Fitting a nanobody loop to an ABM domain

Aromatic rings and charged side chains ask different things of a binder. Rings favor close nonpolar contact, while charges need water or a polar partner. The site on this target, an ABM domain-containing protein from Hyphomicrobiales, mixes both, and a nanobody had to accommodate them mostly with one loop, CDR3.

Target sequence: MFIAMNRFKVVKGEEAAFETVWSSRKTRLDEMNGFIAFRLLKGPEKEDHTLYSSHTTWASKEDFTAWTKSDQFRESHRNAGQPRATPMYLGHPEFEGFETVLSEANPHLPRQAAE

Starting nanobody: EVQLVESGGGLVQAGDSLRLSCTASGRLSSNHLMAWFRQAPGKEREFVSVIRWSSGSTDYADSVRGRFSISADSAKNTVYLQMNSLKPEDTAVYYCAVLLYDYGGYIKLSTTYDHWGQGTQVTVSS

Folding the sequences together gives this model.
Amino acid sequence: MFIAMNRFKVVKGEEAAFETVWSSRKTRLDEMNGFIAFRLLKGPEKEDHTLYSSHTTWASKEDFTAWTKSDQFRESHRNAGQPRATPMYLGHPEFEGFETVLSEANPHLPRQAAE
Amino acid sequence: EVQLVESGGGLVQAGDSLRLSCTASGRLSSNHLMAWFRQAPGKEREFVSVIRWSSGSTDYADSVRGRFSISADSAKNTVYLQMNSLKPEDTAVYYCAVLLYDYGGYIKLSTTYDHWGQGTQVTVSS
Repeated sequence: MFIAMNRFKVVKGEEAAFETVWSSRKTRLDEMNGFIAFRLLKGPEKEDHTLYSSHTTWASKEDFTAWTKSDQFRESHRNAGQPRATPMYLGHPEFEGFETVLSEANPHLPRQAAE
Repeated sequence: EVQLVESGGGLVQAGDSLRLSCTASGRLSSNHLMAWFRQAPGKEREFVSVIRWSSGSTDYADSVRGRFSISADSAKNTVYLQMNSLKPEDTAVYYCAVLLYDYGGYIKLSTTYDHWGQGTQVTVSS
């Protein structure tokens, strides 16, 4: 299982606008082989920004890589780019990819809740 | 369609400087990103530097920060990579690439870039 995180230092005051970009975007991730889940994470507030991260879970790193080469990726990001004159975040986002080396689920939860 | 041609590669000594150029044959728009990647034999293509065409904002891989500088000349439709204090580990084929927009911040992943140049060889002898 591969996890891709893309971290954004969102400018103070732009949090709602930033979240709206993501909530209004059609990602077409559900068309992609090996796609498991997407989350947009709101992290700690700092002096000049609030940390956010996109978080995608994939069956494999190869599945994630295929997504980044796909028409679905290009189409969904072409219209969701940052066309504003003033960016909503500081600098450039930082990407990290993680291979899962240990996984544990609560066996006492219903399967729907654990997924 | 944008076509990219790199030039300026060569053989140099450790500690030397070299300047790479990348000229685009088509019109670049204000929202395009221009980047340099490099690939050493047997390794994956790795990010080196990026510049946003309109604003001139830049970023660098940690391994080259403070030694390499990216710049643009819109009149010549050209992006430059000034490489100072070259080390043997900088030996690679250097590729110029263009990205239509940042694709949600994946600007350091080679797989997201839309058009590529042919590459120019840089060899740094010890």

All structures and binding outcomes here were computed, and none has been measured. Numbering runs sequentially along each chain and follows no antibody scheme. Every edit was made to the binder, and each variant was built on and compared with the current lead, initially the starting nanobody.

The first variant was Thr111Ser + Thr112Val + Asp114Glu, all in CDR3. Thr111 had hydrogen-bonded to the target's Thr68 and touched its Thr65 and Lys69, Thr112 had rested on target Phe73, and Asp114 had formed a salt bridge with target Arg74. The result was a large predicted gain, and this became the current lead. Ser111 kept the hydrogen bond, Val112 offered Phe73 a fully nonpolar side chain, and the longer Glu114 lay along Arg74 while keeping the bridge. In CDR2, Arg52 gained a hydrogen bond to target His92 as Asp59 left it. Any of these changes could have contributed.

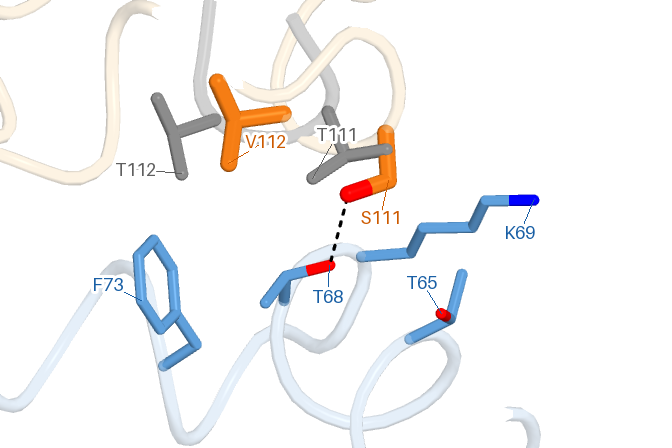
Thr111Ser and Thr112Val near target Thr68, Lys69 and Phe73, with old side chains in gray, new ones in orange and target residues in blue. Each close-up shows one of several predicted models, with close polar atoms joined by dashes; the text follows the consensus of the predictions, so the two can differ.

Tyr103Phe + Gly105Ile changed a tyrosine lying against the target's Phe73, Arg74 and His77, and a glycine that grazed its Asn6, Pro93 and Phe95. A large predicted loss followed, with no reliable placement of the binder. Isoleucine may have crowded the loop, though the missing hydroxyl cannot be ruled out.

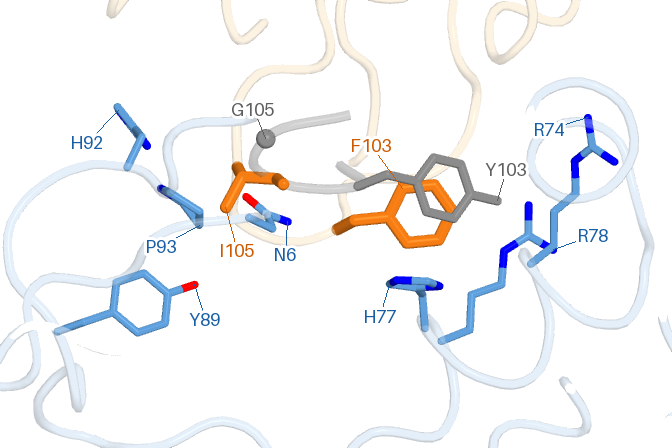
Tyr103Phe and Gly105Ile, overlaid on the earlier pose, near target Asn6, Arg74, His77 and Pro93.

In Tyr103Leu + Tyr106Arg + Glu114Asp, the same tyrosine and the bridge to target Arg74 were edited along with Tyr106, which nestled among the target's Asn6, Phe64, Trp67, Phe73, His77 and Phe95. This was a large predicted loss, and the complex could not be modelled with confidence. Burying a charge among so many rings was a plausible cause.

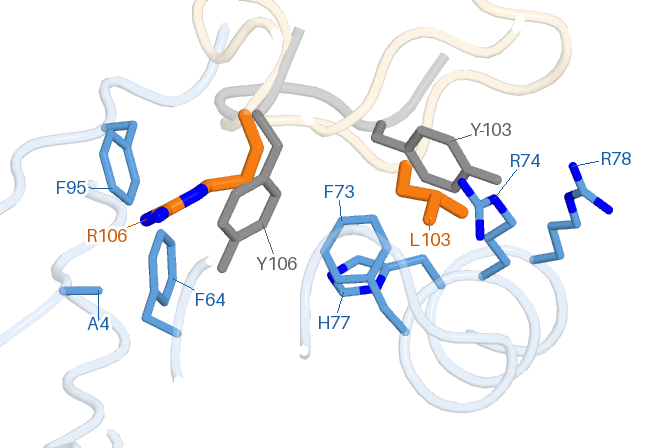
Tyr103Leu and Tyr106Arg, overlaid on the earlier pose, near target Phe64, Phe73, His77 and Phe95.

Val112Ile + Glu114Asp enlarged the residue on target Phe73 and shortened the one paired with target Arg74. The pair gave a predicted loss. Ile112 also reached target Thr68 and made a backbone hydrogen bond to Arg74, as binder Tyr103 gained its own bond to that arginine. However, Asp114 kept only the salt bridge, and binder Tyr106 slipped off target Phe64. The added contacts apparently did not make up for the looser fit.

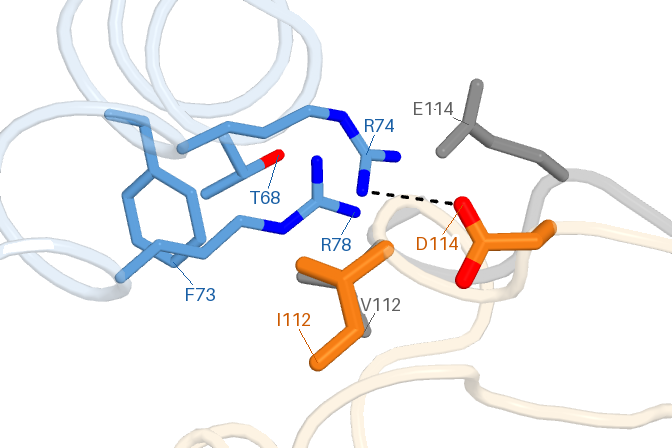
Val112Ile and Glu114Asp near target Thr68, Phe73 and Arg74.

Next came Arg52Phe + Gly105Asn + Tyr106Arg, replacing the hydrogen-bond partner of target His92, the glycine near target Asn6 and the tyrosine in the aromatic cluster. The predicted loss was large, and no dependable pose emerged. Arginine at 106 was again a suspect, but phenylalanine at 52 also could not supply the old hydrogen bond.

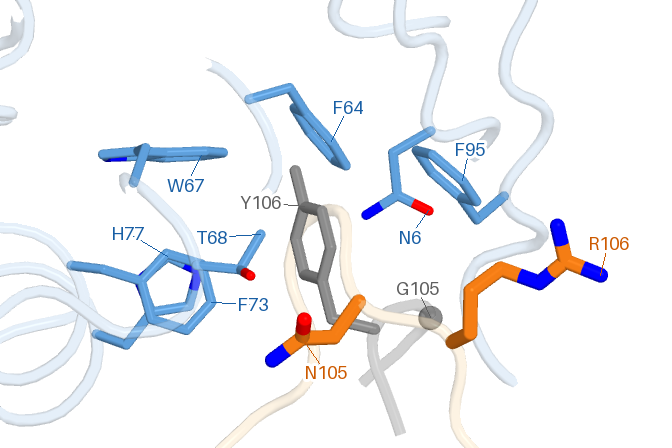
Tyr106Arg and Gly105Asn near target Asn6, Phe64, Trp67 and Phe95.

Tyr101Trp + Gly105His put a bigger ring where tyrosine had leaned on target Arg78, and added one where glycine had skimmed the target. It produced a large predicted loss. Trp101 still met Arg78, and His105 hydrogen-bonded to target Asn6 while touching target Phe8 and Pro93. Binder Tyr106 lost target Phe64, so bulk at 105 may have displaced its neighbor, although the contacts hardly explain so large a drop.

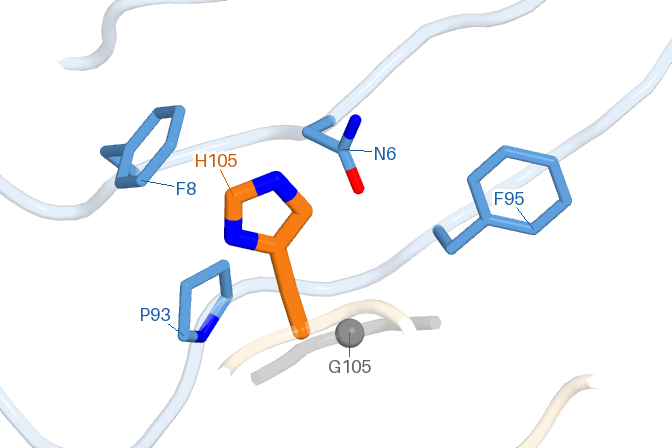
Gly105His near target Asn6, Phe8, Pro93 and Phe95.

Tyr106Pro + Leu109Phe + Ser111Ile altered the tyrosine among the target's rings, a leucine against its Phe64 and Phe95, and the serine bonded to its Thr68. Here the computation gave a large predicted loss and left the binder's position uncertain. Proline restricts the backbone and cannot fill a tyrosine's space, and isoleucine has no hydroxyl, so there were several possible causes.

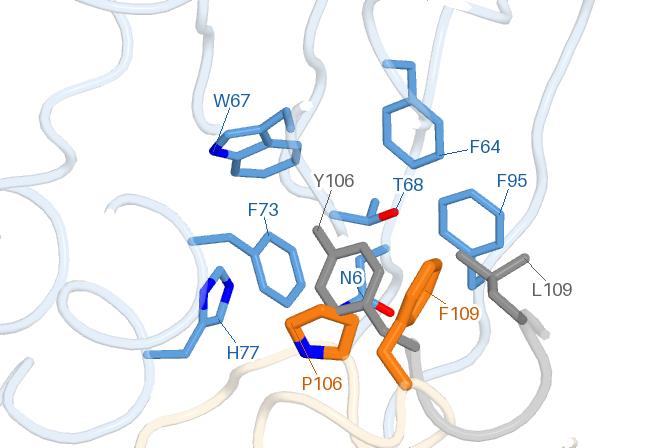
Tyr106Pro and Leu109Phe near target Phe64, Trp67, Phe73 and Phe95.

Arg52Lys + Gly105Arg + Ser111Ile revisited the partners of target His92 and Thr68, along with the glycine beside target Asn6. It too brought a large predicted loss without a trustworthy pose. Every variant that gave position 105 a side chain had fared badly, suggesting a need for glycine's smallness or flexibility, though none changed it alone.

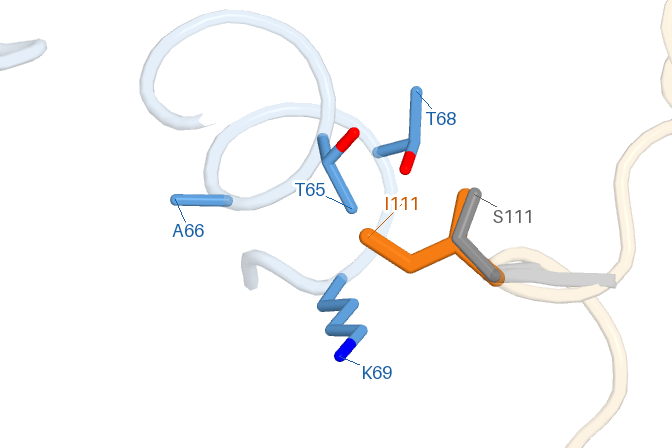
Ser111Ile, overlaid on the earlier pose, near target Thr65, Thr68 and Lys69.

Leu100Pro + Gly104Trp changed a leucine with no lasting target contact and a glycine that only brushed target Pro93. The outcome was a predicted gain, and both edits joined the current lead. Trp104 settled among the target's Phe8, Trp22, Arg25, His77, Ala80 and Pro93. It hydrogen-bonded to target Tyr89 and the backbone of Ala80, and through its own backbone to target His92. The backbones of binder Asp102 and Gly105 gained bonds to target Gly81 and Asn6, respectively. Filling this pocket probably drove the gain, though Pro100, still out of contact, may have helped shape the loop.

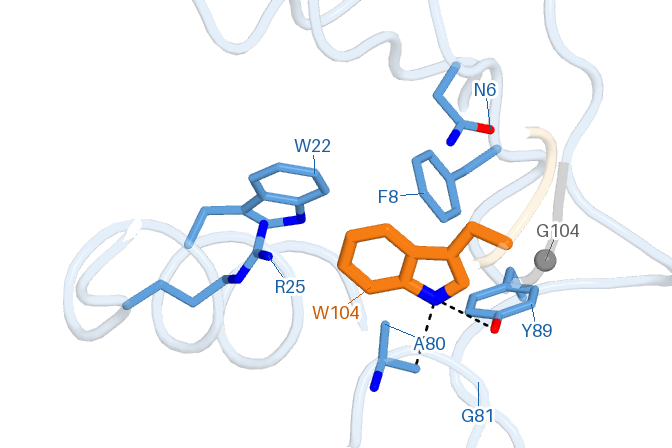
Gly104Trp near target Phe8, Trp22, Arg25, Ala80 and Tyr89.

Asp102Ala + Ile107Leu + Leu109Lys edited the residues touching target Gly81, target His92, and target Phe64 and Phe95, in that order. A large predicted loss resulted, with no convincing model of the complex. A lysine charge against the phenylalanines seemed the poorest match, but its effect could not be separated from the others.

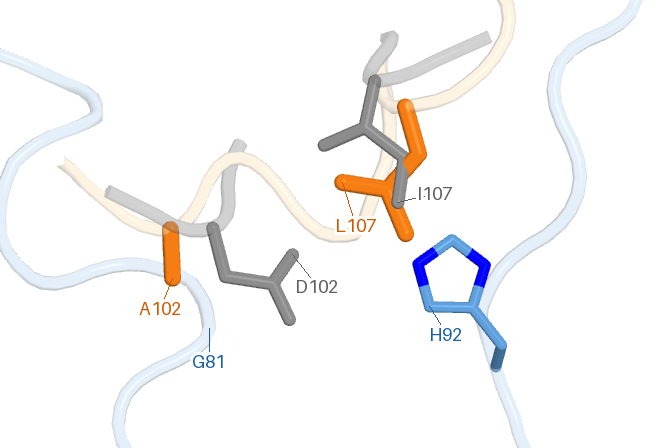
Asp102Ala and Ile107Leu, overlaid on the earlier pose, near target Gly81 and His92.

Tyr101Asn + Leu109Ile replaced a tyrosine that by now both touched and hydrogen-bonded to target Arg78, and the leucine on target Phe64 and Phe95. This registered as a predicted loss. Ile109 kept both partners, whereas Asn101 scarcely reached Arg78, which pointed to the shorter side chain at 101 as the likelier cause.

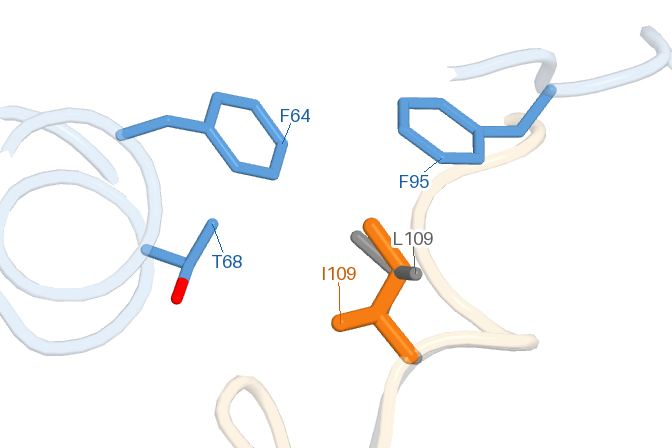
Leu109Ile near target Phe64, Thr68 and Phe95.

Asp102Leu + Trp104Tyr + Val112Glu changed the residue bonded to target Gly81, the pocket tryptophan, and the valine, which now touched target Thr68 and Phe73 and had a backbone bond to target Arg74. The variant showed a large predicted loss, and the binder shifted. Leu102 traded Gly81 for a backbone bond to target Tyr89, Tyr104 moved toward target Val21 and away from Phe8 and Pro93, and Glu112 brought a charge against Phe73. New polar contacts elsewhere apparently could not offset these changes, or the separation of binder Tyr101 from Arg78 and Tyr103 from Phe73.

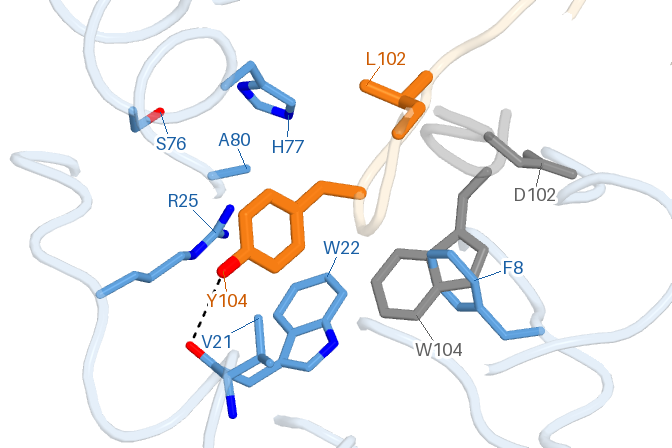
Trp104Tyr and Asp102Leu near target Phe8, Val21, Trp22 and His77, with the old binder overlaid on the new pose.

Trp104Gly + Glu114Asp removed the pocket ring and shortened the partner of target Arg74. A predicted loss was the result. Gly104 made only glancing contact with target Ala80 and Gly81, binder Gly105 lost its bond to target Asn6, and Asp114 retained just the salt bridge. Since Pro100 remained, this supported a role for the tryptophan, with the caveat that position 114 also changed.

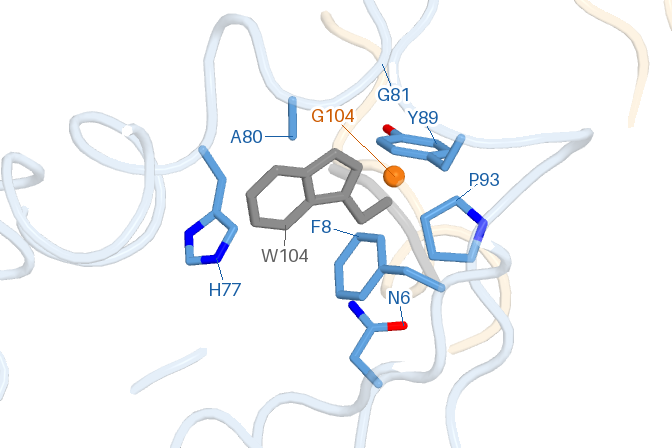
Trp104Gly near target Phe8, His77, Ala80 and Tyr89.

Asn31Gln + Asp102Met altered a CDR1 residue that lightly touched target Gln82 and the aspartate whose backbone paired with target Gly81. The predicted loss was large. Neither new residue held a stable contact, and binder Trp104 lost target Phe8, Trp22 and its bond to Ala80. Asp102 may therefore help position the loop that seats the tryptophan.

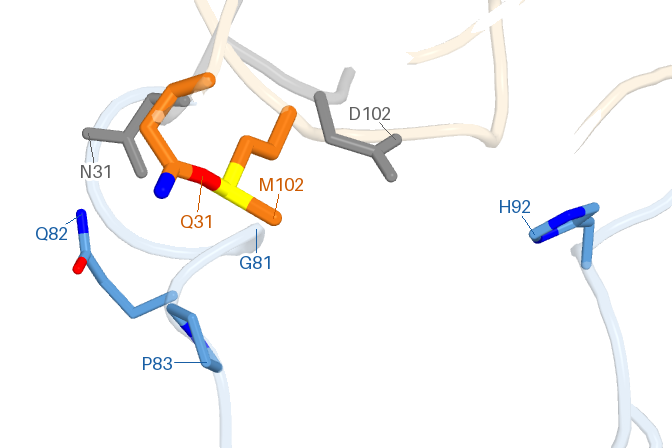
Asp102Met and Asn31Gln near target Gly81, Gln82 and His92.

Asp59Gly + Ile107Val removed a negative charge close to the target's own negative Glu94 and trimmed the isoleucine resting on target His92. This led to a large predicted loss. Both new residues were out of steady contact, binder Asp102 lost its bond to target Gly81, and Trp104 moved from target Phe8 and Trp22 to touch His92. Any relief of repulsion seems to have been outweighed by loss of support for the loop.

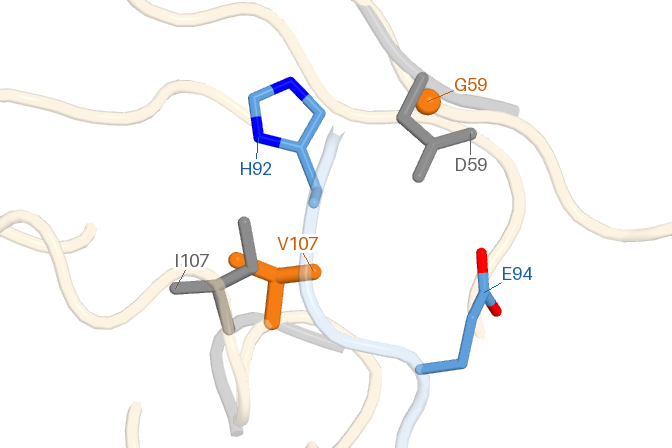
Asp59Gly and Ile107Val near target His92 and Glu94.

Tyr103Thr + Tyr106Phe + Glu114Asp edited the tyrosine against target Phe73, Arg74 and His77, the tyrosine in the aromatic cluster, and the glutamate on Arg74. Predicted binding was essentially unchanged, and the current lead stayed. Phe106 kept all the tyrosine's partners, Thr103 kept Phe73 and His77, Asp114 kept the salt bridge, and binder Asp102 gained contact with target His92. The hydroxyl at 106 and the ring at 103 thus looked dispensable, at least in this combination.

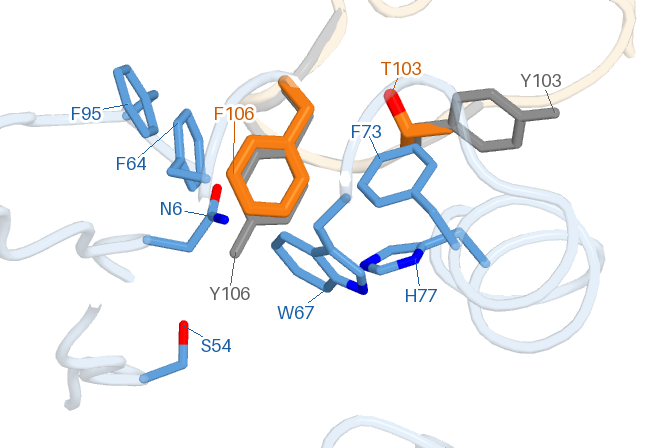
Tyr106Phe and Tyr103Thr near target Phe64, Trp67, Phe73, His77 and Phe95.

The best design overall carried Leu100Pro + Gly104Trp + Thr111Ser + Thr112Val + Asp114Glu. It had a confidently modelled interface and represented a large predicted gain over the start.

Final nanobody: EVQLVESGGGLVQAGDSLRLSCTASGRLSSNHLMAWFRQAPGKEREFVSVIRWSSGSTDYADSVRGRFSISADSAKNTVYLQMNSLKPEDTAVYYCAVLPYDYWGYIKLSSVYEHWGQGTQVTVSS

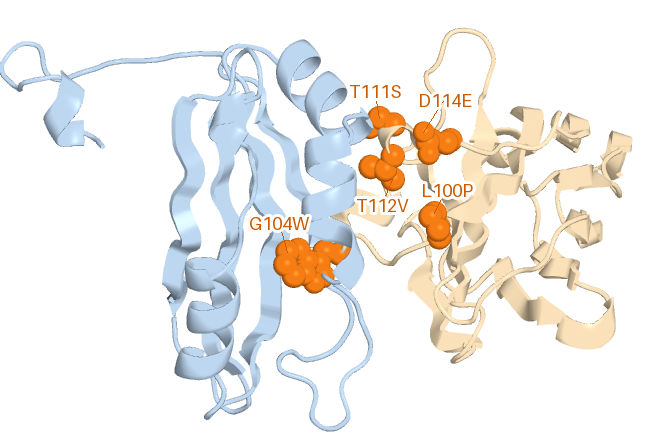
The whole final complex, with the target in pale blue, the binder in pale orange and side chains that differ from the start as orange spheres.

For this target, the predictions favor a CDR3 anchored by rings: tryptophan at 104 in the pocket by target Phe8 and Trp22, and tyrosine or phenylalanine at 106 among target Phe64, Trp67, Phe73 and Phe95. Between them they favor glycine at 105, with Asp102 and Ile107 retained as likely supports. Nonpolar side chains suit 109 and 112, a small hydroxyl at 111 suits target Thr68, and Tyr101 reaches target Arg78, while position 103 appears more tolerant. Among the polar pairings, the favored design has an acid at 114, perhaps best glutamate, for target Arg74, Lys108 for target Glu94 and Arg52 for target His92. Although the edits always came in groups, the predictions argue against charges facing the target's aromatic rings, bulk at 105, and changes that unseat Trp104.